The target was a YlxR domain-containing protein from Microbacteriaceae.

Target sequence: MVPVRTCVACRERAARTELLRVVVHEDRLVVDDRAVLPGRGAWVHPTVHCLDRAVTRGFLLRALRVSGKPDISPLENRLKKLMDN

Starting nanobody, numbered sequentially along the chain: AVQLQASGGGFVQPGGSLRLSCAASGFTFSKYAMGWFRQAPGKEREFVSAIVAIFGYTYYADSVKGRFTISRDNSKNTVYLQMNSLRAEDTATYYCAATKNLRVRDAATYQYWGQGTQVTVSS

This is the structural model for those sequences.
Amino acid sequence: MVPVRTCVACRERAARTELLRVVVHEDRLVVDDRAVLPGRGAWVHPTVHCLDRAVTRGFLLRALRVSGKPDISPLENRLKKLMDN
Amino acid sequence: AVQLQASGGGFVQPGGSLRLSCAASGFTFSKYAMGWFRQAPGKEREFVSAIVAIFGYTYYADSVKGRFTISRDNSKNTVYLQMNSLRAEDTATYYCAATKNLRVRDAATYQYWGQGTQVTVSS
């Protein structure tokens, strides 16, 4: 049985293997590929639409319940690698 | 019905410029990455360029970097390819395409394809 999570952008349920987990780690937004980092996670489809909404509409920060403005650079770098491939 | 209508092709001398346009309808343009591919007779279709809405990222084949510029206008549902310093090897049919997939260089991930516009670079 594969755990199910809800995408923060489209609000649809999916197996967590179909989603990216994003966490705040050391005041930075990182993609937790192995789902092992502690803390609250936000789950999002790895599609252009869902990622765009999650970042630009503030859905990630809201779901992570972040006060302040964490460094988004690790997330941006990871997404660039996904798109290059 | 989804339509991708490419235009702006033509005949041009080496070193010249052309601007291709691709008007989209029948889908939510802003949800898609847009790409340009090209195919010369007897050759496989190859990646030219792509543009993704998120962060404004653009991608180019090595053979066109520095010469071609992709852009999009979501208010007009249109993607553009500015082609400068054209060479004979740029001669091909140019196709625009749309994908929701992050793998924008891979033609197999593209869901919608235009009919293409011919670009011919010769003396």

All structures and binding outcomes described here were predicted by computation, and none was measured.

## Mutant 1: position 52

Threonine in place of Val52, in the binder's CDR2, was predicted to be deleterious. Valine had rested against target Met83, and the mutant could not be placed reliably on the target. A hydroxyl probably suited this nonpolar contact poorly. The starting design remained the current lead.

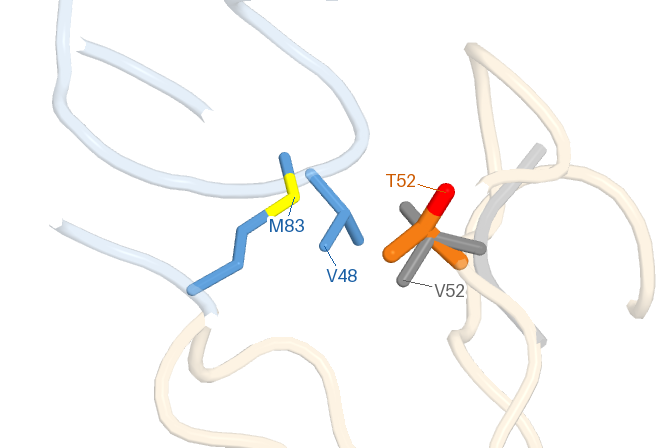
Threonine (orange) in place of Val52 (gray), overlaid on the earlier pose, with target Val48 and Met83 (blue). Throughout, dashed lines are the polar contacts of just the one model drawn; the discussion ignores those that don't recur across predictions.

## Mutant 2: position 32

Glutamine in place of Tyr32, in CDR1, left predicted binding essentially unchanged and was not kept. Tyrosine had only grazed target Val48, suggesting a minor role, although the mutant's pose was uncertain.

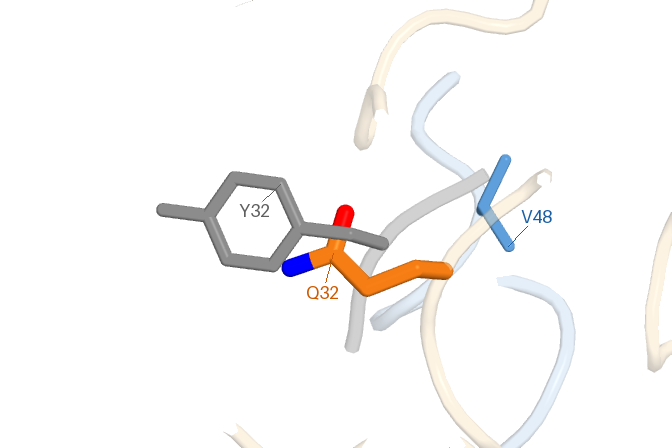
Glutamine in place of Tyr32, with target Val48.

## Mutant 3: position 31

With serine in place of Lys31, in CDR1, the modelled interaction got weaker. Lysine had lain against target His49. Serine may have been too short to reach it, but no dependable pose emerged to show this.

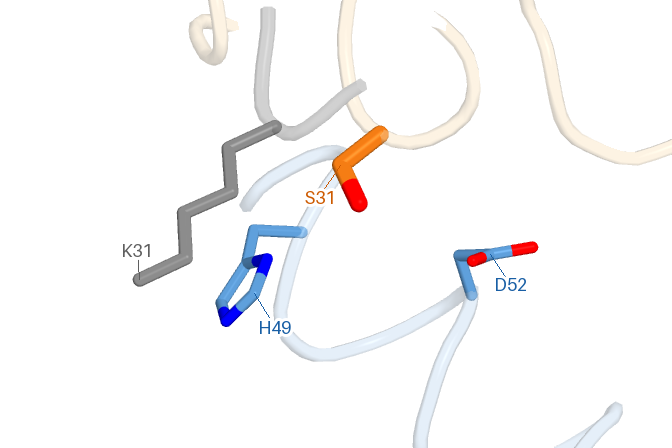
Serine in place of Lys31, with target His49 and Asp52.

## Mutant 4: positions 53 and 54

With lysine in place of Ala53 and leucine in place of Ile54, both in CDR2, the modelled interface improved greatly. Alanine had scarcely reached target Asp52, whereas lysine formed a salt bridge with it. Leucine kept isoleucine's contacts with target Leu51 and Asp52 and added target Val55, while binder Phe55 lost target Leu79. Charge pairing and a better nonpolar fit could each have contributed. This mutant became the current lead.

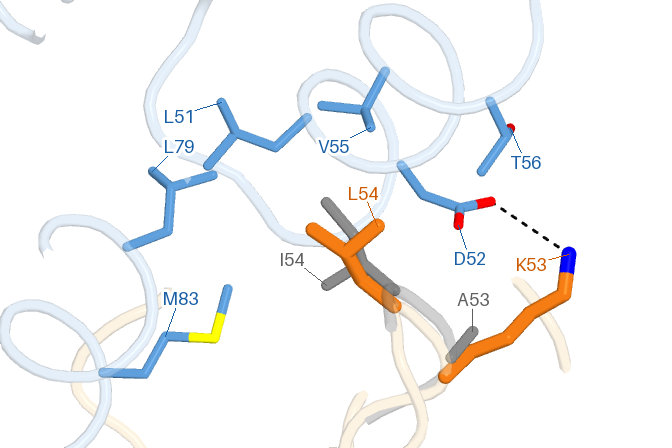
Lysine and leucine in place of Ala53 and Ile54, with target Leu51, Asp52 and Val55.

## Mutant 5: position 102

Valine in place of Leu102, in CDR3, was predicted to be neutral and was not adopted. Leucine had nestled among target Pro46, Thr47, Val48, Leu51, Leu82 and Met83. Valine gave up Val48 and Leu51, while binder Arg105 gained contact with target Asn85. This largely hydrophobic patch apparently tolerated a smaller aliphatic group.

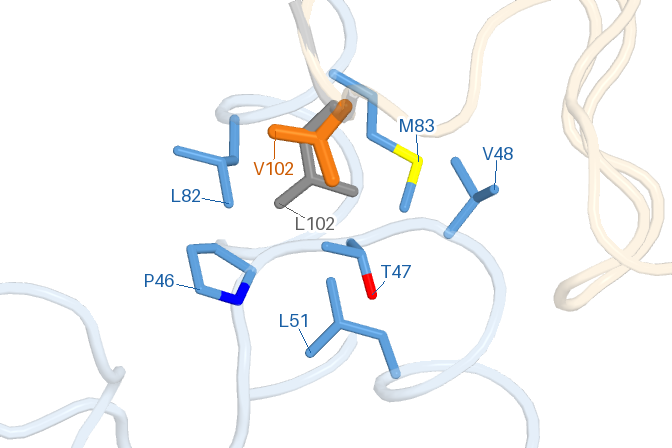
Valine in place of Leu102, with target Pro46, Val48, Leu51 and Met83.

## Mutant 6: positions 57 and 102

Glutamate in place of Tyr57, in CDR2, together with tryptophan in place of Leu102, sharply reduced predicted binding. Tyrosine had hydrogen-bonded to the backbone of target Glu76 and touched Lys80 and Met83. The mutant had no reliable pose. Charge repulsion near target Glu76, crowding of leucine's site, or both might have been responsible.

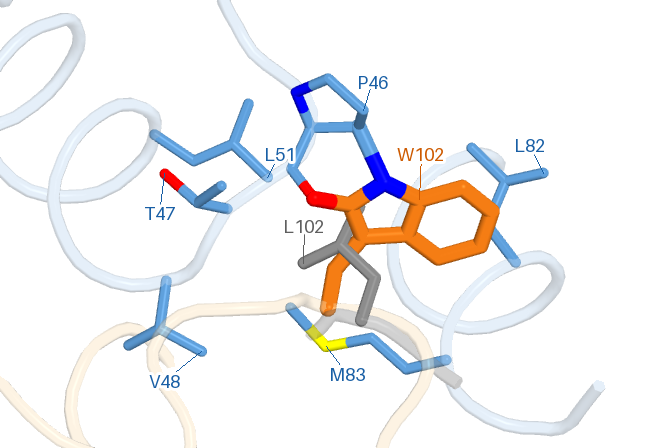
Tryptophan in place of Leu102, with target Pro46, Val48, Leu51 and Met83.

## Mutant 7: position 31

Predicted binding was unchanged with glutamine in place of Lys31, so the current lead stood. Glutamine preserved the contact with target His49. Elsewhere, binder Phe55 gained target Ile72 and binder Leu102 lost target Leu82. Taken with the serine result, this suggested that reach mattered more than charge here.

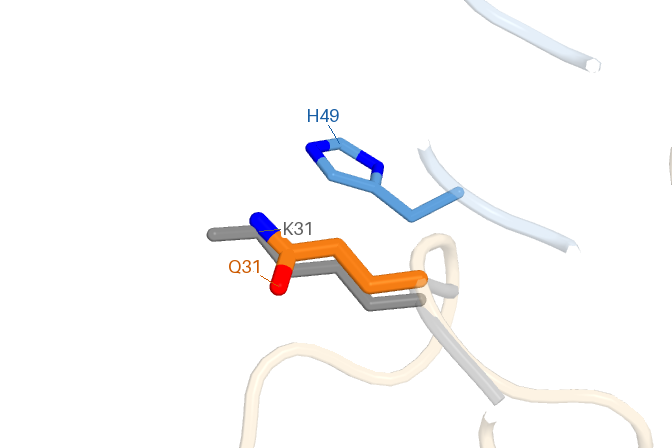
Glutamine in place of Lys31, with target His49.

## Mutant 8: position 58

Phenylalanine in place of Thr58, in CDR2, was computed to be neutral and was set aside. Neither residue engaged the target consistently, which probably explained the tolerance, though binder Phe55 regained target Leu79.

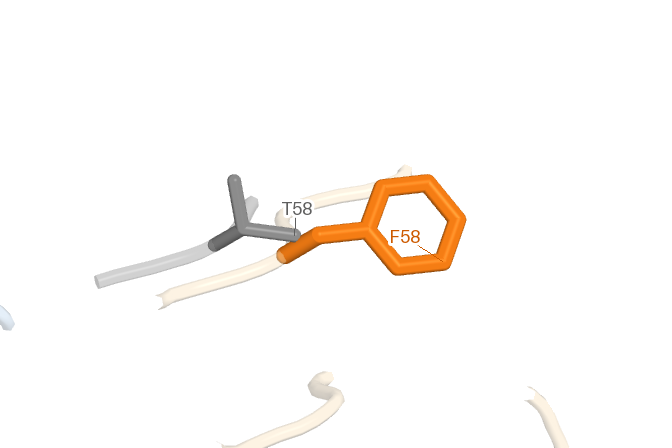
Phenylalanine in place of Thr58, with no target residue near enough to draw.

## Mutant 9: position 55

Valine in place of Phe55, in CDR2, was computed to be unfavorable. The ring had spanned target Val55 and Glu76, but the smaller side chain touched only Glu76. A new contact between binder Leu54 and target Met83 apparently did not make up for the shorter reach.

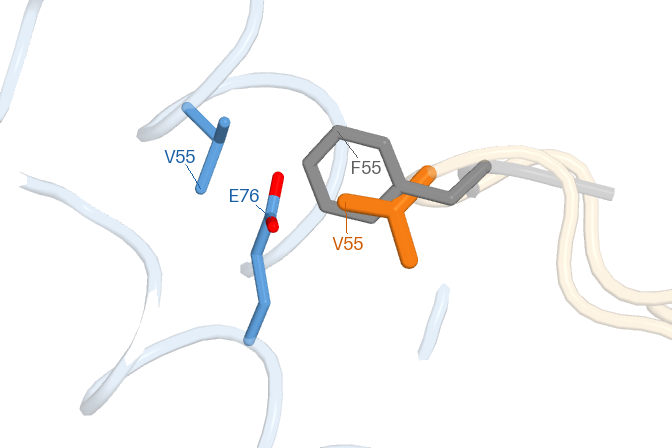
Valine in place of binder Phe55, with target Val55 and Glu76.

## Mutant 10: position 54

With asparagine in place of Leu54, the modelled interface deteriorated severely. Leucine had covered Leu51, Asp52 and Val55 on a target helix, and the mutant could not be positioned with confidence. Since the two side chains are similar in size, the likely cost was putting a polar amide against a mostly nonpolar surface.

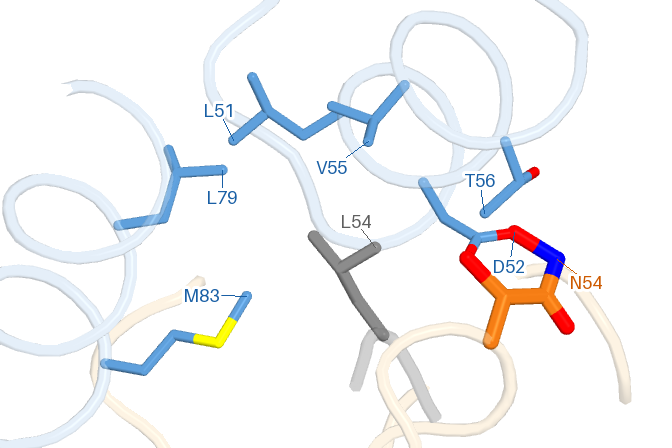
Asparagine in place of Leu54, with target Leu51, Asp52 and Val55.

## Mutant 11: position 100

Asparagine in place of Lys100, in CDR3, was predicted to be beneficial. Lysine's main-chain hydrogen bond with target Val48 was preserved, and asparagine added hydrogen bonds to the backbone of target Val48 and His49. Its short amide seemed well matched to these peptide groups at the start of a helix, although binder Val52 lost contact with target Val48. The edit joined the current lead.

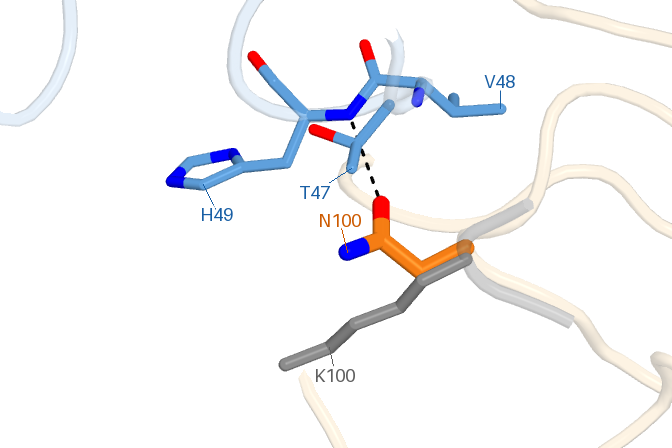
Asparagine in place of Lys100, with target Thr47, Val48 and His49.

## Mutant 12: position 57

Phenylalanine in place of Tyr57 made the modelled interaction much stronger. The hydrogen bond to the backbone of target Glu76 disappeared, but the ring still lay against Glu76, Leu79 and Lys80 and now also met Met83. Binder Val104 and Arg105 gained main-chain hydrogen bonds with target Met83 and Asn85, respectively, while binder Phe55 lost target Val55. Removing the hydroxyl may have let the ring, and with it CDR3, settle more snugly. This edit was carried forward.

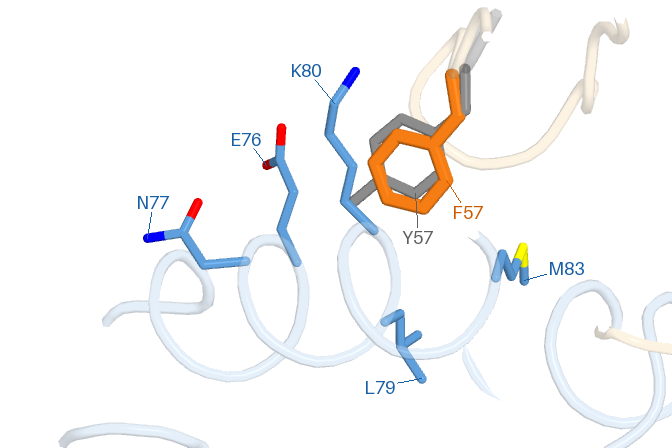
Phenylalanine in place of Tyr57, with target Glu76, Leu79, Lys80 and Met83.

## Mutant 13: position 99

Tryptophan in place of Thr99, in CDR3, was predicted to be strongly deleterious. Threonine had merely brushed target Val48, and tryptophan found no lasting contact. Binder Arg105 lost its packing against target Asp84, while binder Val104 gained packing against target Met83. These shifts did not readily explain so large an effect; the bulky ring may have disturbed the loop itself.

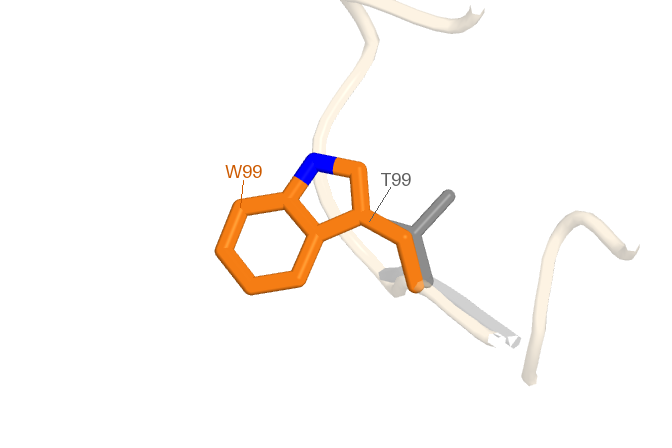
Tryptophan in place of Thr99, with no target residue near enough to draw.

## Mutant 14: positions 53 and 103

Glycine in place of Lys53, combined with proline in place of Arg103 in CDR3, reduced predicted binding. The salt bridge to target Asp52 vanished, whereas proline kept arginine's contact with target Asn85. Among other shifts, binder Leu102 exchanged target Thr47 and Val48 for Leu82. Either the missing charge or a backbone constrained by proline could have caused the decline.

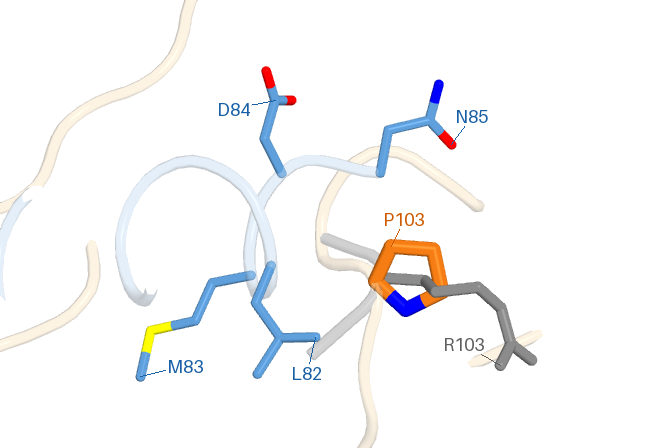
Proline in place of Arg103, with target Leu82, Met83, Asp84 and Asn85.

## Mutant 15: position 57

The modelled interface deteriorated with glutamine in place of Phe57. Glutamine retained target Lys80 but not Glu76, Leu79 or Met83, and binder Tyr59 lost both its hydrogen bond and its packing with target Lys80. A flexible polar chain presumably could not reproduce the ring's broad face against this helix.

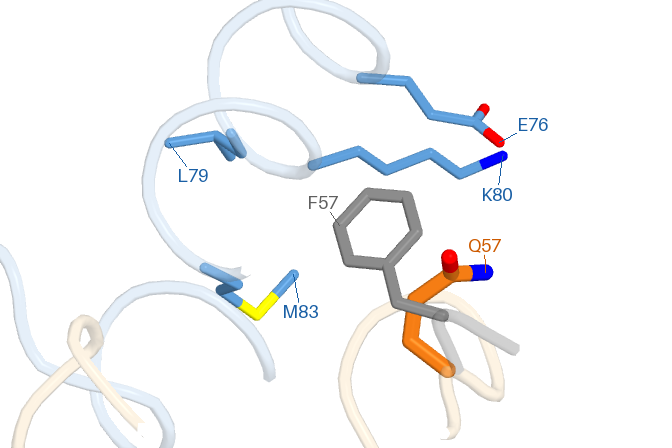
Glutamine in place of Phe57, with target Glu76, Leu79, Lys80 and Met83.

## Mutant 16: positions 104 and 105

Tyrosine in place of Val104 and glycine in place of Arg105, both in CDR3, were together computed to be highly unfavorable. The original residues had hydrogen-bonded through their backbones to target Met83 and Asn85, and arginine had formed a salt bridge with target Asp84. No trustworthy pose remained. Lost charge pairing, a looser backbone and added bulk were all plausible causes.

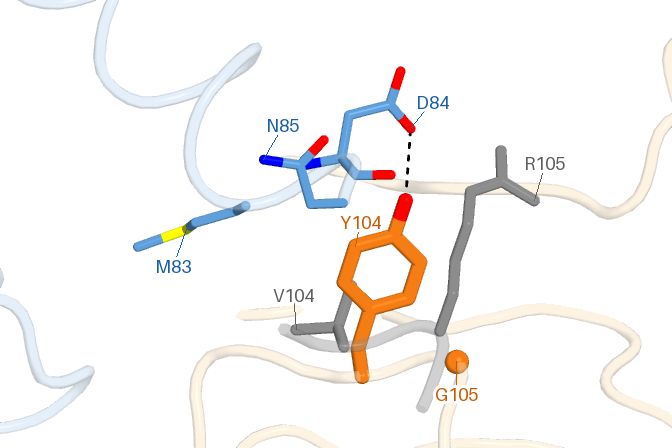
Tyrosine and glycine in place of Val104 and Arg105, with target Met83, Asp84 and Asn85.

## Mutant 17: positions 33 and 102

With arginine in place of Ala33, in CDR1, and asparagine in place of Leu102, the modelled interaction got far weaker. Alanine had lightly touched target Val48, part of the hydrophobic patch that leucine occupied. The mutant's placement was uncertain. Both edits brought polar groups toward a nonpolar surface, so either could have been at fault.

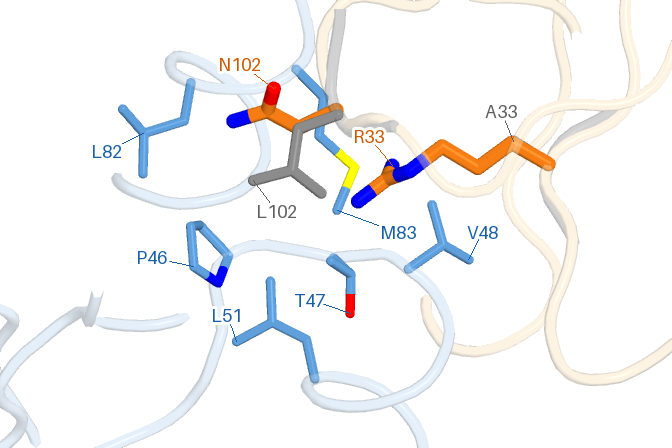
Arginine and asparagine in place of Ala33 and Leu102, overlaid on the earlier pose, with target Val48, Leu51 and Met83.

## The resulting design

The best design overall was mutant 12, which carried Lys53, Leu54, Phe57 and Asn100. Its predicted binding was greatly improved over the start, and its interface was modelled with confidence.

Final sequence: AVQLQASGGGFVQPGGSLRLSCAASGFTFSKYAMGWFRQAPGKEREFVSAIVKLFGFTYYADSVKGRFTISRDNSKNTVYLQMNSLRAEDTATYYCAATNNLRVRDAATYQYWGQGTQVTVSS

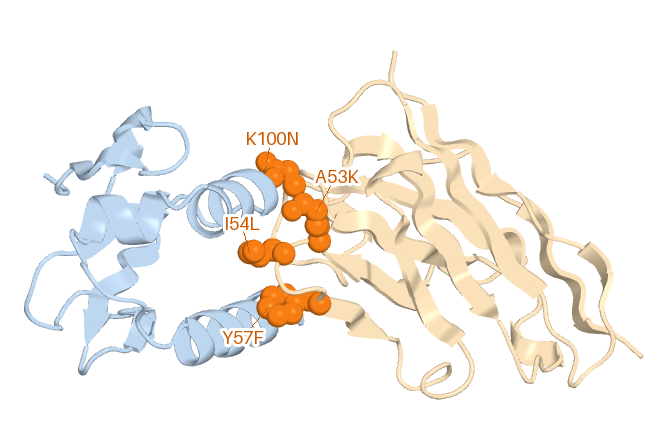
The whole final complex, with the target pale blue, the binder pale orange and the side chains that differ from the start as orange spheres.

The predictions favored a binder with a nonpolar CDR2 face against the target's helices: valine at 52, leucine at 54 and phenylalanine at 55 and 57. In CDR3 they supported an aliphatic residue at 102, leucine or valine, lying between target Pro46 and Met83.

Around this core, the favored design made specific polar contacts. Binder Asn100 bonded to the backbone of target Val48 and His49, and a long side chain at binder position 31 reached His49. Binder Lys53 and Arg105 paired with target Asp52 and Asp84, and the backbone at binder positions 104 and 105 held the target's C-terminal end, although positions 53, 104 and 105 were never edited alone.

The predictions disfavored polar replacements at binder positions 52, 54 and 57, short side chains at 31 and 55, and tryptophan at 99. Tryptophan and asparagine at 102 also looked best avoided, though each appeared only alongside another edit.